# Reading a nanobody interface, swap by swap

The target is a LAGLIDADG homing endonuclease from Rotaria sp. Silwood2.

Target sequence: MQQKLNSIQKFDRHSNPKIWLKHIIEKFDLLQLSSPERNELISEILTGDALIWYIEQQDDMPTFITFMKNFLQYFDIPSLKTDSSKKFNSRTILLKESEDTITNCLRNQLLIMNLEKLQKYSGK

Starting nanobody, numbered sequentially along its chain: QVQLVESGGGLVQPRGSLRLSCAASGFTVTDYHMSWYRQAPGKEREMVSTILKGSPRTNYSDSVKGRFTISRDNAKNTVYLHMNSLKPEDTAVYYCNAKRRGSSPWGQGTQVTVSS

Every structure and binding outcome here is computed rather than measured.

## 1. Position 102

Is alanine in place of the nanobody's Gly102 predicted to strengthen or weaken binding? To weaken it. This CDR3 glycine makes a backbone hydrogen bond to target Asp59, while alanine holds no lasting contact. Glycine's flexibility may help the starting loop reach its partner.

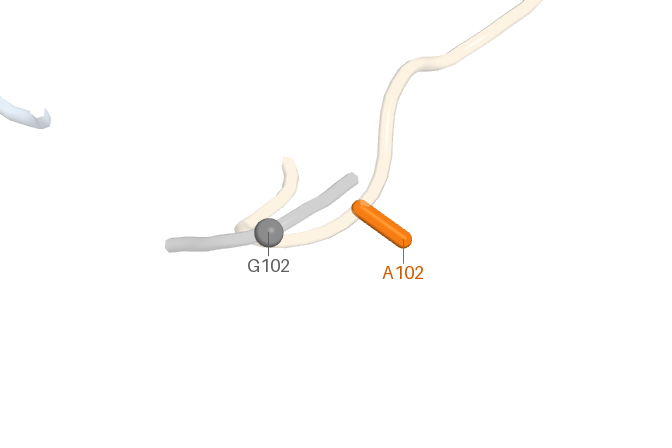
Alanine in place of Gly102, old binder overlaid on the new pose, with the old side chain gray, the new orange, and no target residue (otherwise blue) near enough to draw. Here and below, any dashes link polar atoms that lie close in one sampled model; only those that persist from model to model count as bonds in the text.

## 2. Position 99

What does tyrosine in place of Lys99 do to predicted binding? It impairs it severely. Lys99, in CDR3, rests against target Ile55 and Gln58. The variant cannot be placed reliably on the target, leaving no new contacts to explain the loss.

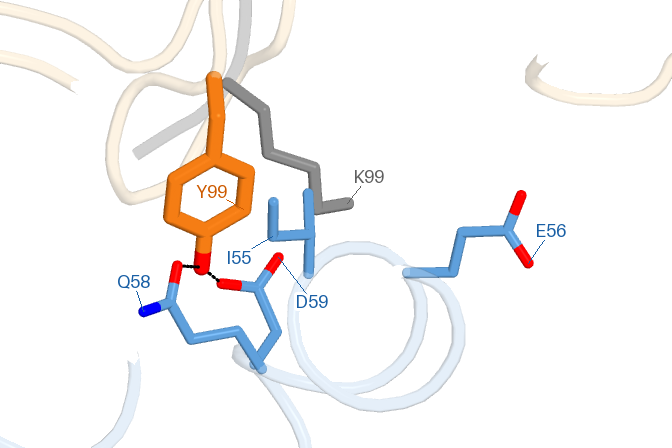
Tyrosine in place of Lys99, with target Ile55, Gln58 and Asp59.

## 3. Positions 50, 53 and 59

Tighter or looser with phenylalanine in place of Thr50, histidine in place of Lys53 and threonine in place of Asn59? Much looser, by prediction, with no dependable pose. In CDR2, Thr50 touches target Ile55, Lys53 grazes target Glu40, and Asn59 hydrogen-bonds to target Gly48's backbone. Phenylalanine may be too bulky, but no swap is tested alone.

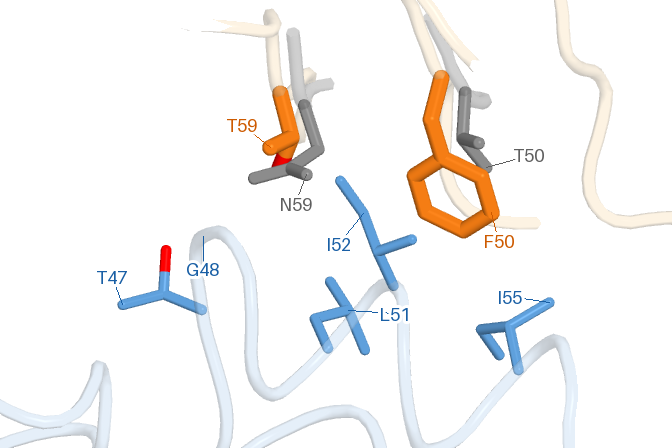
Phenylalanine in place of Thr50 and threonine in place of Asn59, with target Gly48 and Ile55.

## 4. Positions 99, 100 and 101

Would tyrosine in place of Lys99, glycine in place of Arg100 and leucine in place of Arg101 mature affinity? No, predicted affinity erodes. This time Tyr99 settles in, hydrogen-bonding to target Ile55 and Asp59. However, Arg101's hydrogen bonds to target Tyr54, Gln58 and Met61 vanish, as does Gly102's to target Asp59. Those losses may outweigh what tyrosine adds.

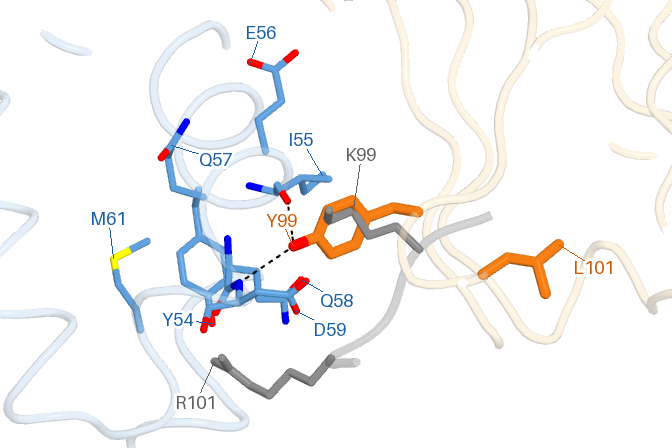
Tyrosine in place of Lys99 and leucine in place of Arg101, with target Tyr54, Ile55 and Asp59.

## 5. Position 52

Should we expect histidine in place of Leu52 to strengthen or weaken binding? It is predicted to weaken it greatly, leaving the pose uncertain. This CDR2 leucine lies against target Ser43 and Leu51, a patch that probably suits an aliphatic side chain better than a polar ring.

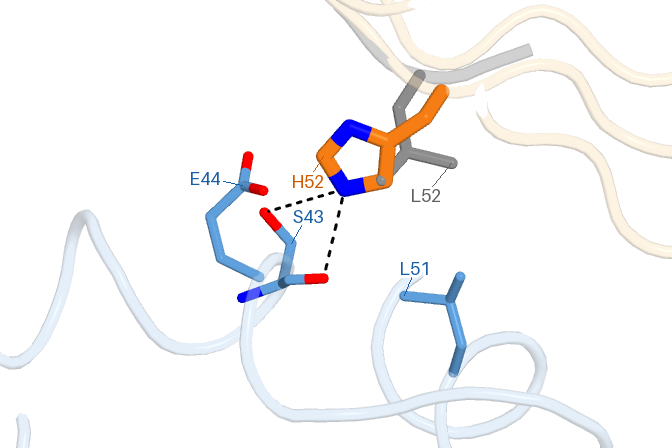
Histidine in place of Leu52, with target Ser43, Glu44 and Leu51.

## 6. Position 99

How does arginine in place of Lys99 fare? Predicted binding is essentially unchanged. Arginine keeps the positive charge and hydrogen-bonds to target Ile55's backbone, while framework Met47 loses touch with that residue. Gain and loss may cancel, and lysine stays.

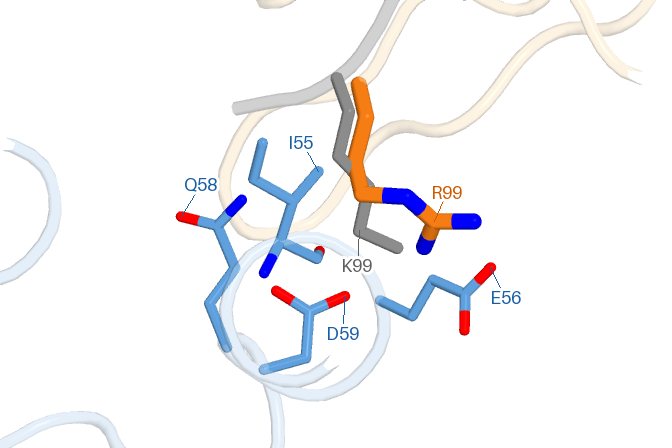
Arginine in place of Lys99, with target Ile55 and Glu56.

## 7. Positions 52, 59 and 101

Tighter or looser with lysine in place of Leu52, serine in place of Asn59 and tyrosine in place of Arg101? Far looser, as modelled, and no trustworthy pose emerges. A charge beside target Leu51 could be costly, as could disturbing the hydrogen bonds of binder Asn59 and Arg101.

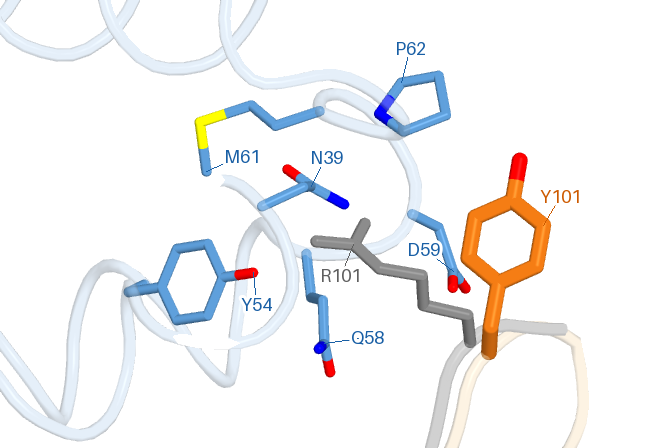
Tyrosine in place of Arg101, with target Tyr54, Gln58 and Met61.

## 8. Position 33

Is tyrosine in place of His33 an affinity-maturing swap? Yes, predicted affinity rises. Histidine, in CDR1, touches target Ile55. Tyrosine keeps that contact and also reaches target Ser43 and Gln58, so the larger ring seems to fill available space. This variant becomes the working design.

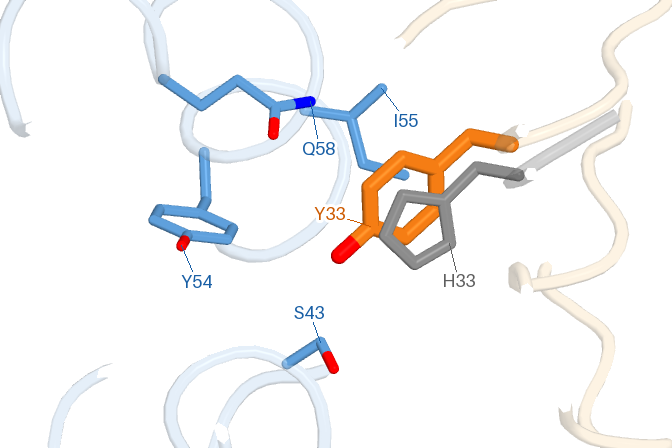
Tyrosine in place of His33, with target Ser43, Ile55 and Gln58.

## 9. Positions 50, 52 and 56

Do valine in place of Thr50, isoleucine in place of Leu52 and glycine in place of Pro56 strengthen or weaken predicted binding? They strengthen it. Val50 still meets target Ile55, and position 52 shifts from target Leu51 to Ser43. Gly56 holds no contact but may relax CDR2, where Ser55 gains a hydrogen bond to target Glu44, and Asn59 to target Thr47. All three swaps carry forward.

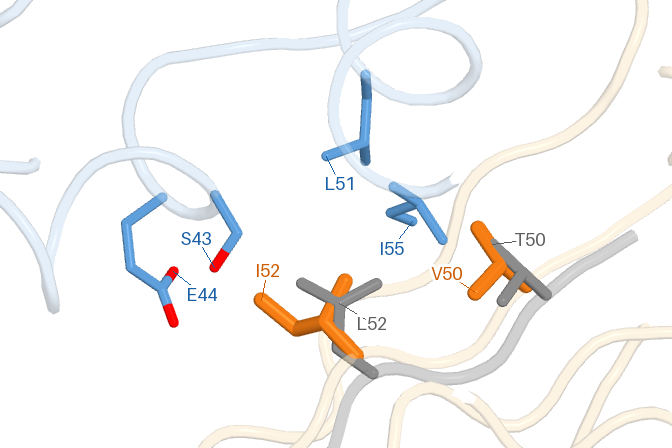
Valine in place of Thr50 and isoleucine in place of Leu52, with target Ser43, Leu51 and Ile55.

## 10. Positions 30, 33 and 102

What follows from serine in place of Thr30, asparagine in place of Tyr33 and alanine in place of Gly102? Impaired binding is predicted. Position 30 stays off the target, and Asn33 hydrogen-bonds to target Ser43 and Gln58 but packs less widely than tyrosine. The cost may lie in lost hydrogen bonds: Tyr37 to target Glu56, Arg101 to target Tyr54 and Gln58, and Gly102 to target Asp59.

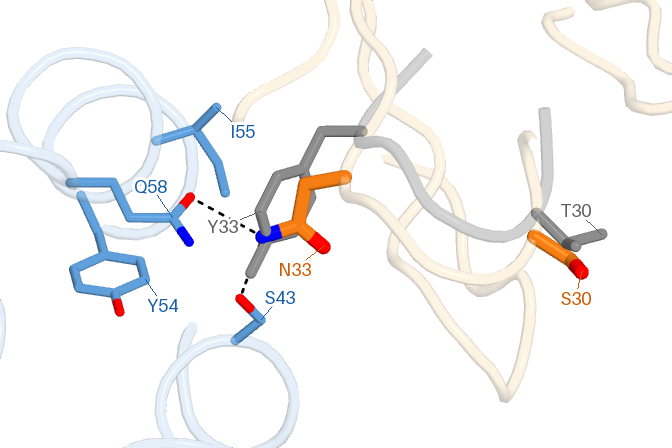
Serine in place of Thr30 and asparagine in place of Tyr33, with target Ser43 and Gln58.

## 11. Position 57

Tighter or looser with tyrosine in place of Arg57? Neither, really, by prediction. This CDR2 arginine hydrogen-bonds to the backbone of target Ser43 and Leu46 but sits near the like charge of target Lys10. Tyrosine removes that repulsion and bonds to target Thr47 instead, apparently an even trade. Arginine stays.

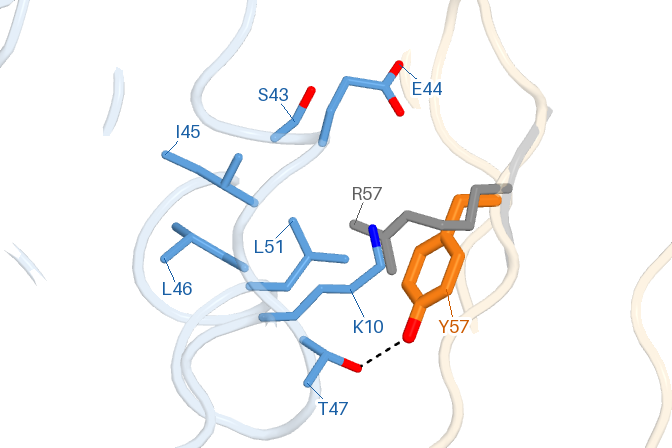
Tyrosine in place of Arg57, with target Lys10, Thr47 and Leu51.

## 12. Positions 30, 50 and 56

Would glycine in place of Thr30, threonine in place of Val50 and asparagine in place of Gly56 mature affinity? No, computed affinity falls. Position 50 still touches target Ile55, and the others remain out of contact. Yet Ser55 and Asn59 lose their bonds to target Glu44 and Thr47, suggesting that CDR2's shape matters.

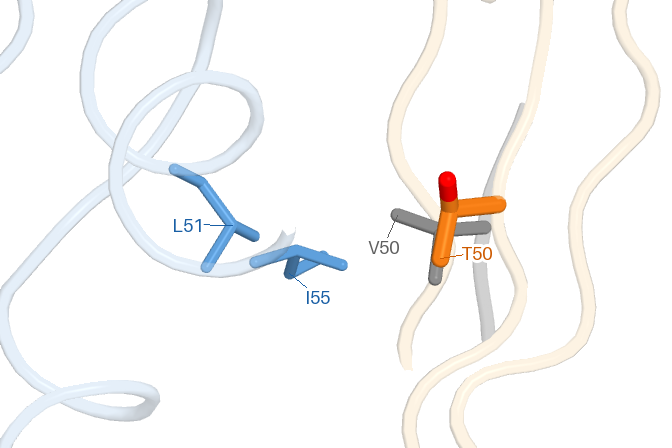
Threonine in place of Val50, with target Leu51 and Ile55.

## 13. Position 59

Is glutamine in place of Asn59 predicted to strengthen or weaken binding? To weaken it. The longer amide keeps the hydrogen bonds to target Thr47 and Gly48 and even adds contact with target Ile52. The contacts do not explain this result.

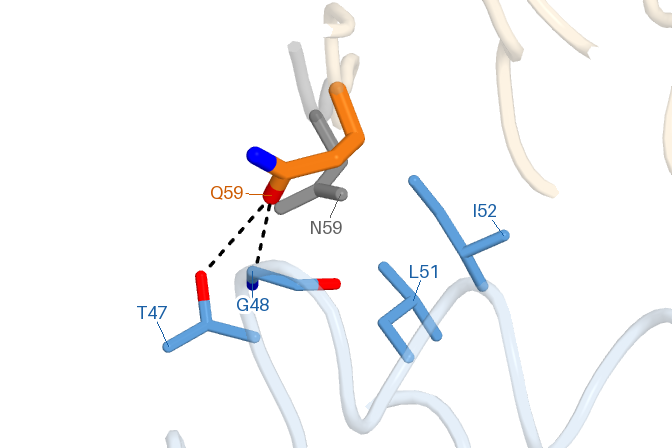
Glutamine in place of Asn59, with target Thr47, Gly48 and Ile52.

## 14. Positions 29, 33 and 102

How do phenylalanine in place of Val29, asparagine in place of Tyr33 and alanine in place of Gly102 affect binding? They improve it, in the prediction, and join the working design. Asn33 leaves target Ser43, stays against Ile55 and hydrogen-bonds to Gln58. Binder Ile52 gains target Glu44 and Leu51, and Met47 gains target Glu56, though hydrogen bonds to target Thr47, Glu56 and Asp59 are lost.

Variant 10 shares Asn33 and Ala102, so the difference lies in adding Phe29 or keeping Thr30. Neither holds a target contact, which suggests an indirect effect through CDR1's shape.

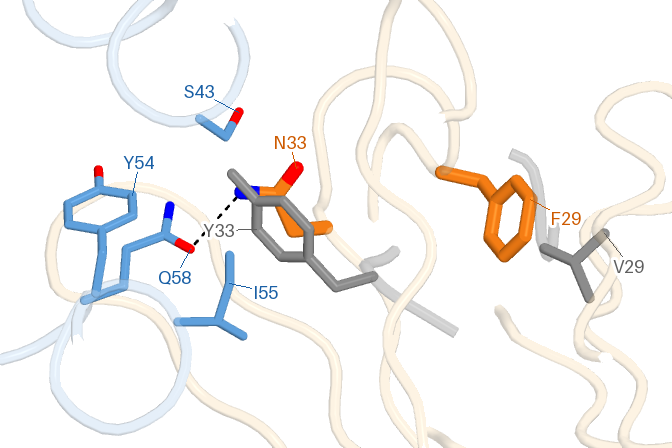
Phenylalanine in place of Val29 and asparagine in place of Tyr33, with target Ile55 and Gln58.

## 15. Positions 33, 57 and 101

Tighter or looser with tyrosine in place of Asn33, lysine in place of Arg57 and glutamine in place of Arg101? Predicted binding is far looser. Tyr33 regains target Ser43, and Lys57 preserves the bonds to the target's backbone. But the working design's Arg101 now forms a salt bridge with target Glu40, which neutral glutamine cannot. Lys99 also loses its bonds to the backbone of target Ile55 and Glu56. Either loss may contribute.

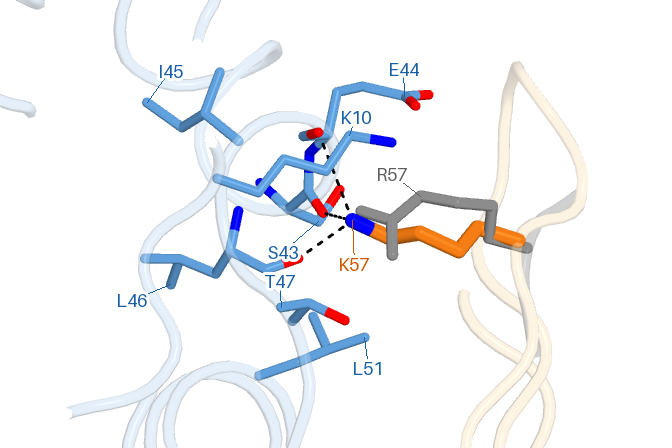
Lysine in place of Arg57, with target Lys10, Ser43 and Leu46.

## 16. Positions 33, 100 and 101

Would tyrosine in place of Asn33, lysine in place of Arg100 and histidine in place of Arg101 mature affinity? No, predicted affinity drops sharply. The arginines' salt bridges to target Glu40 disappear, despite lysine's charge, and Lys99 again loses its backbone partners. Lost charge pairing is a plausible cause, although Tyr33 may also fit this design poorly.

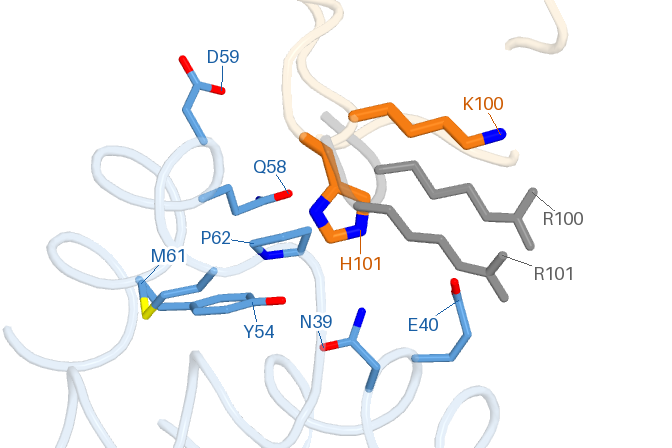
Lysine in place of Arg100 and histidine in place of Arg101, with target Glu40 and Gln58.

## 17. Position 35

Does phenylalanine in place of Ser35 strengthen or weaken predicted binding? It weakens it drastically, and no reliable pose is found. This CDR1 serine only brushes target Ile55, so there may be too little room for a ring.

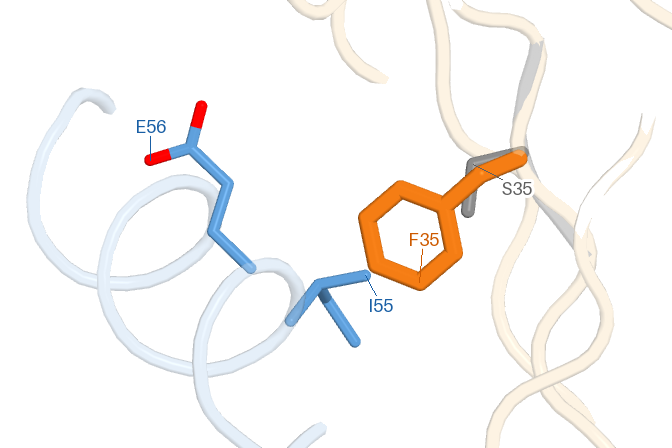
Phenylalanine in place of Ser35, overlaid on the earlier design's pose, with target Ile55 and Glu56.

## What this target wants

The best design is variant 14, predicted to bind far better than the start. It carries Phe29, Asn33, Val50, Ile52, Gly56 and Ala102.

Final sequence: QVQLVESGGGLVQPRGSLRLSCAASGFTFTDYNMSWYRQAPGKEREMVSVIIKGSGRTNYSDSVKGRFTISRDNAKNTVYLHMNSLKPEDTAVYYCNAKRRASSPWGQGTQVTVSS

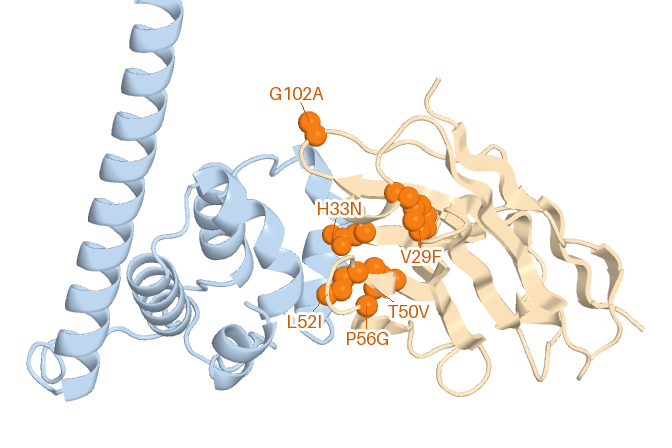
The whole final complex, target pale blue and binder pale orange, with side chains that differ from the start as orange spheres.

The predictions favor moderately sized hydrophobic side chains over the target's helical patch of Leu51, Ile52 and Ile55, supplied by binder Met47, Val50 and Ile52. Around these they favor hydrogen-bonding groups: Asn33 to target Gln58, Ser55 to target Glu44, and Arg57 and Asn59 to the target's backbone. Positive side chains meet the acidic surface, with Lys53, Arg100 and Arg101 at target Glu40 and Lys99 at target Asp59. Binder Phe29 and Gly56 may help shape the loops, though neither is tested alone.

The predictions disfavor phenylalanine at binder position 35, histidine at 52, glutamine at 59 and tyrosine at 99. Less certainly, since these swaps come only in combination, they argue against bulk at 50, charge at 52 and giving up Arg101.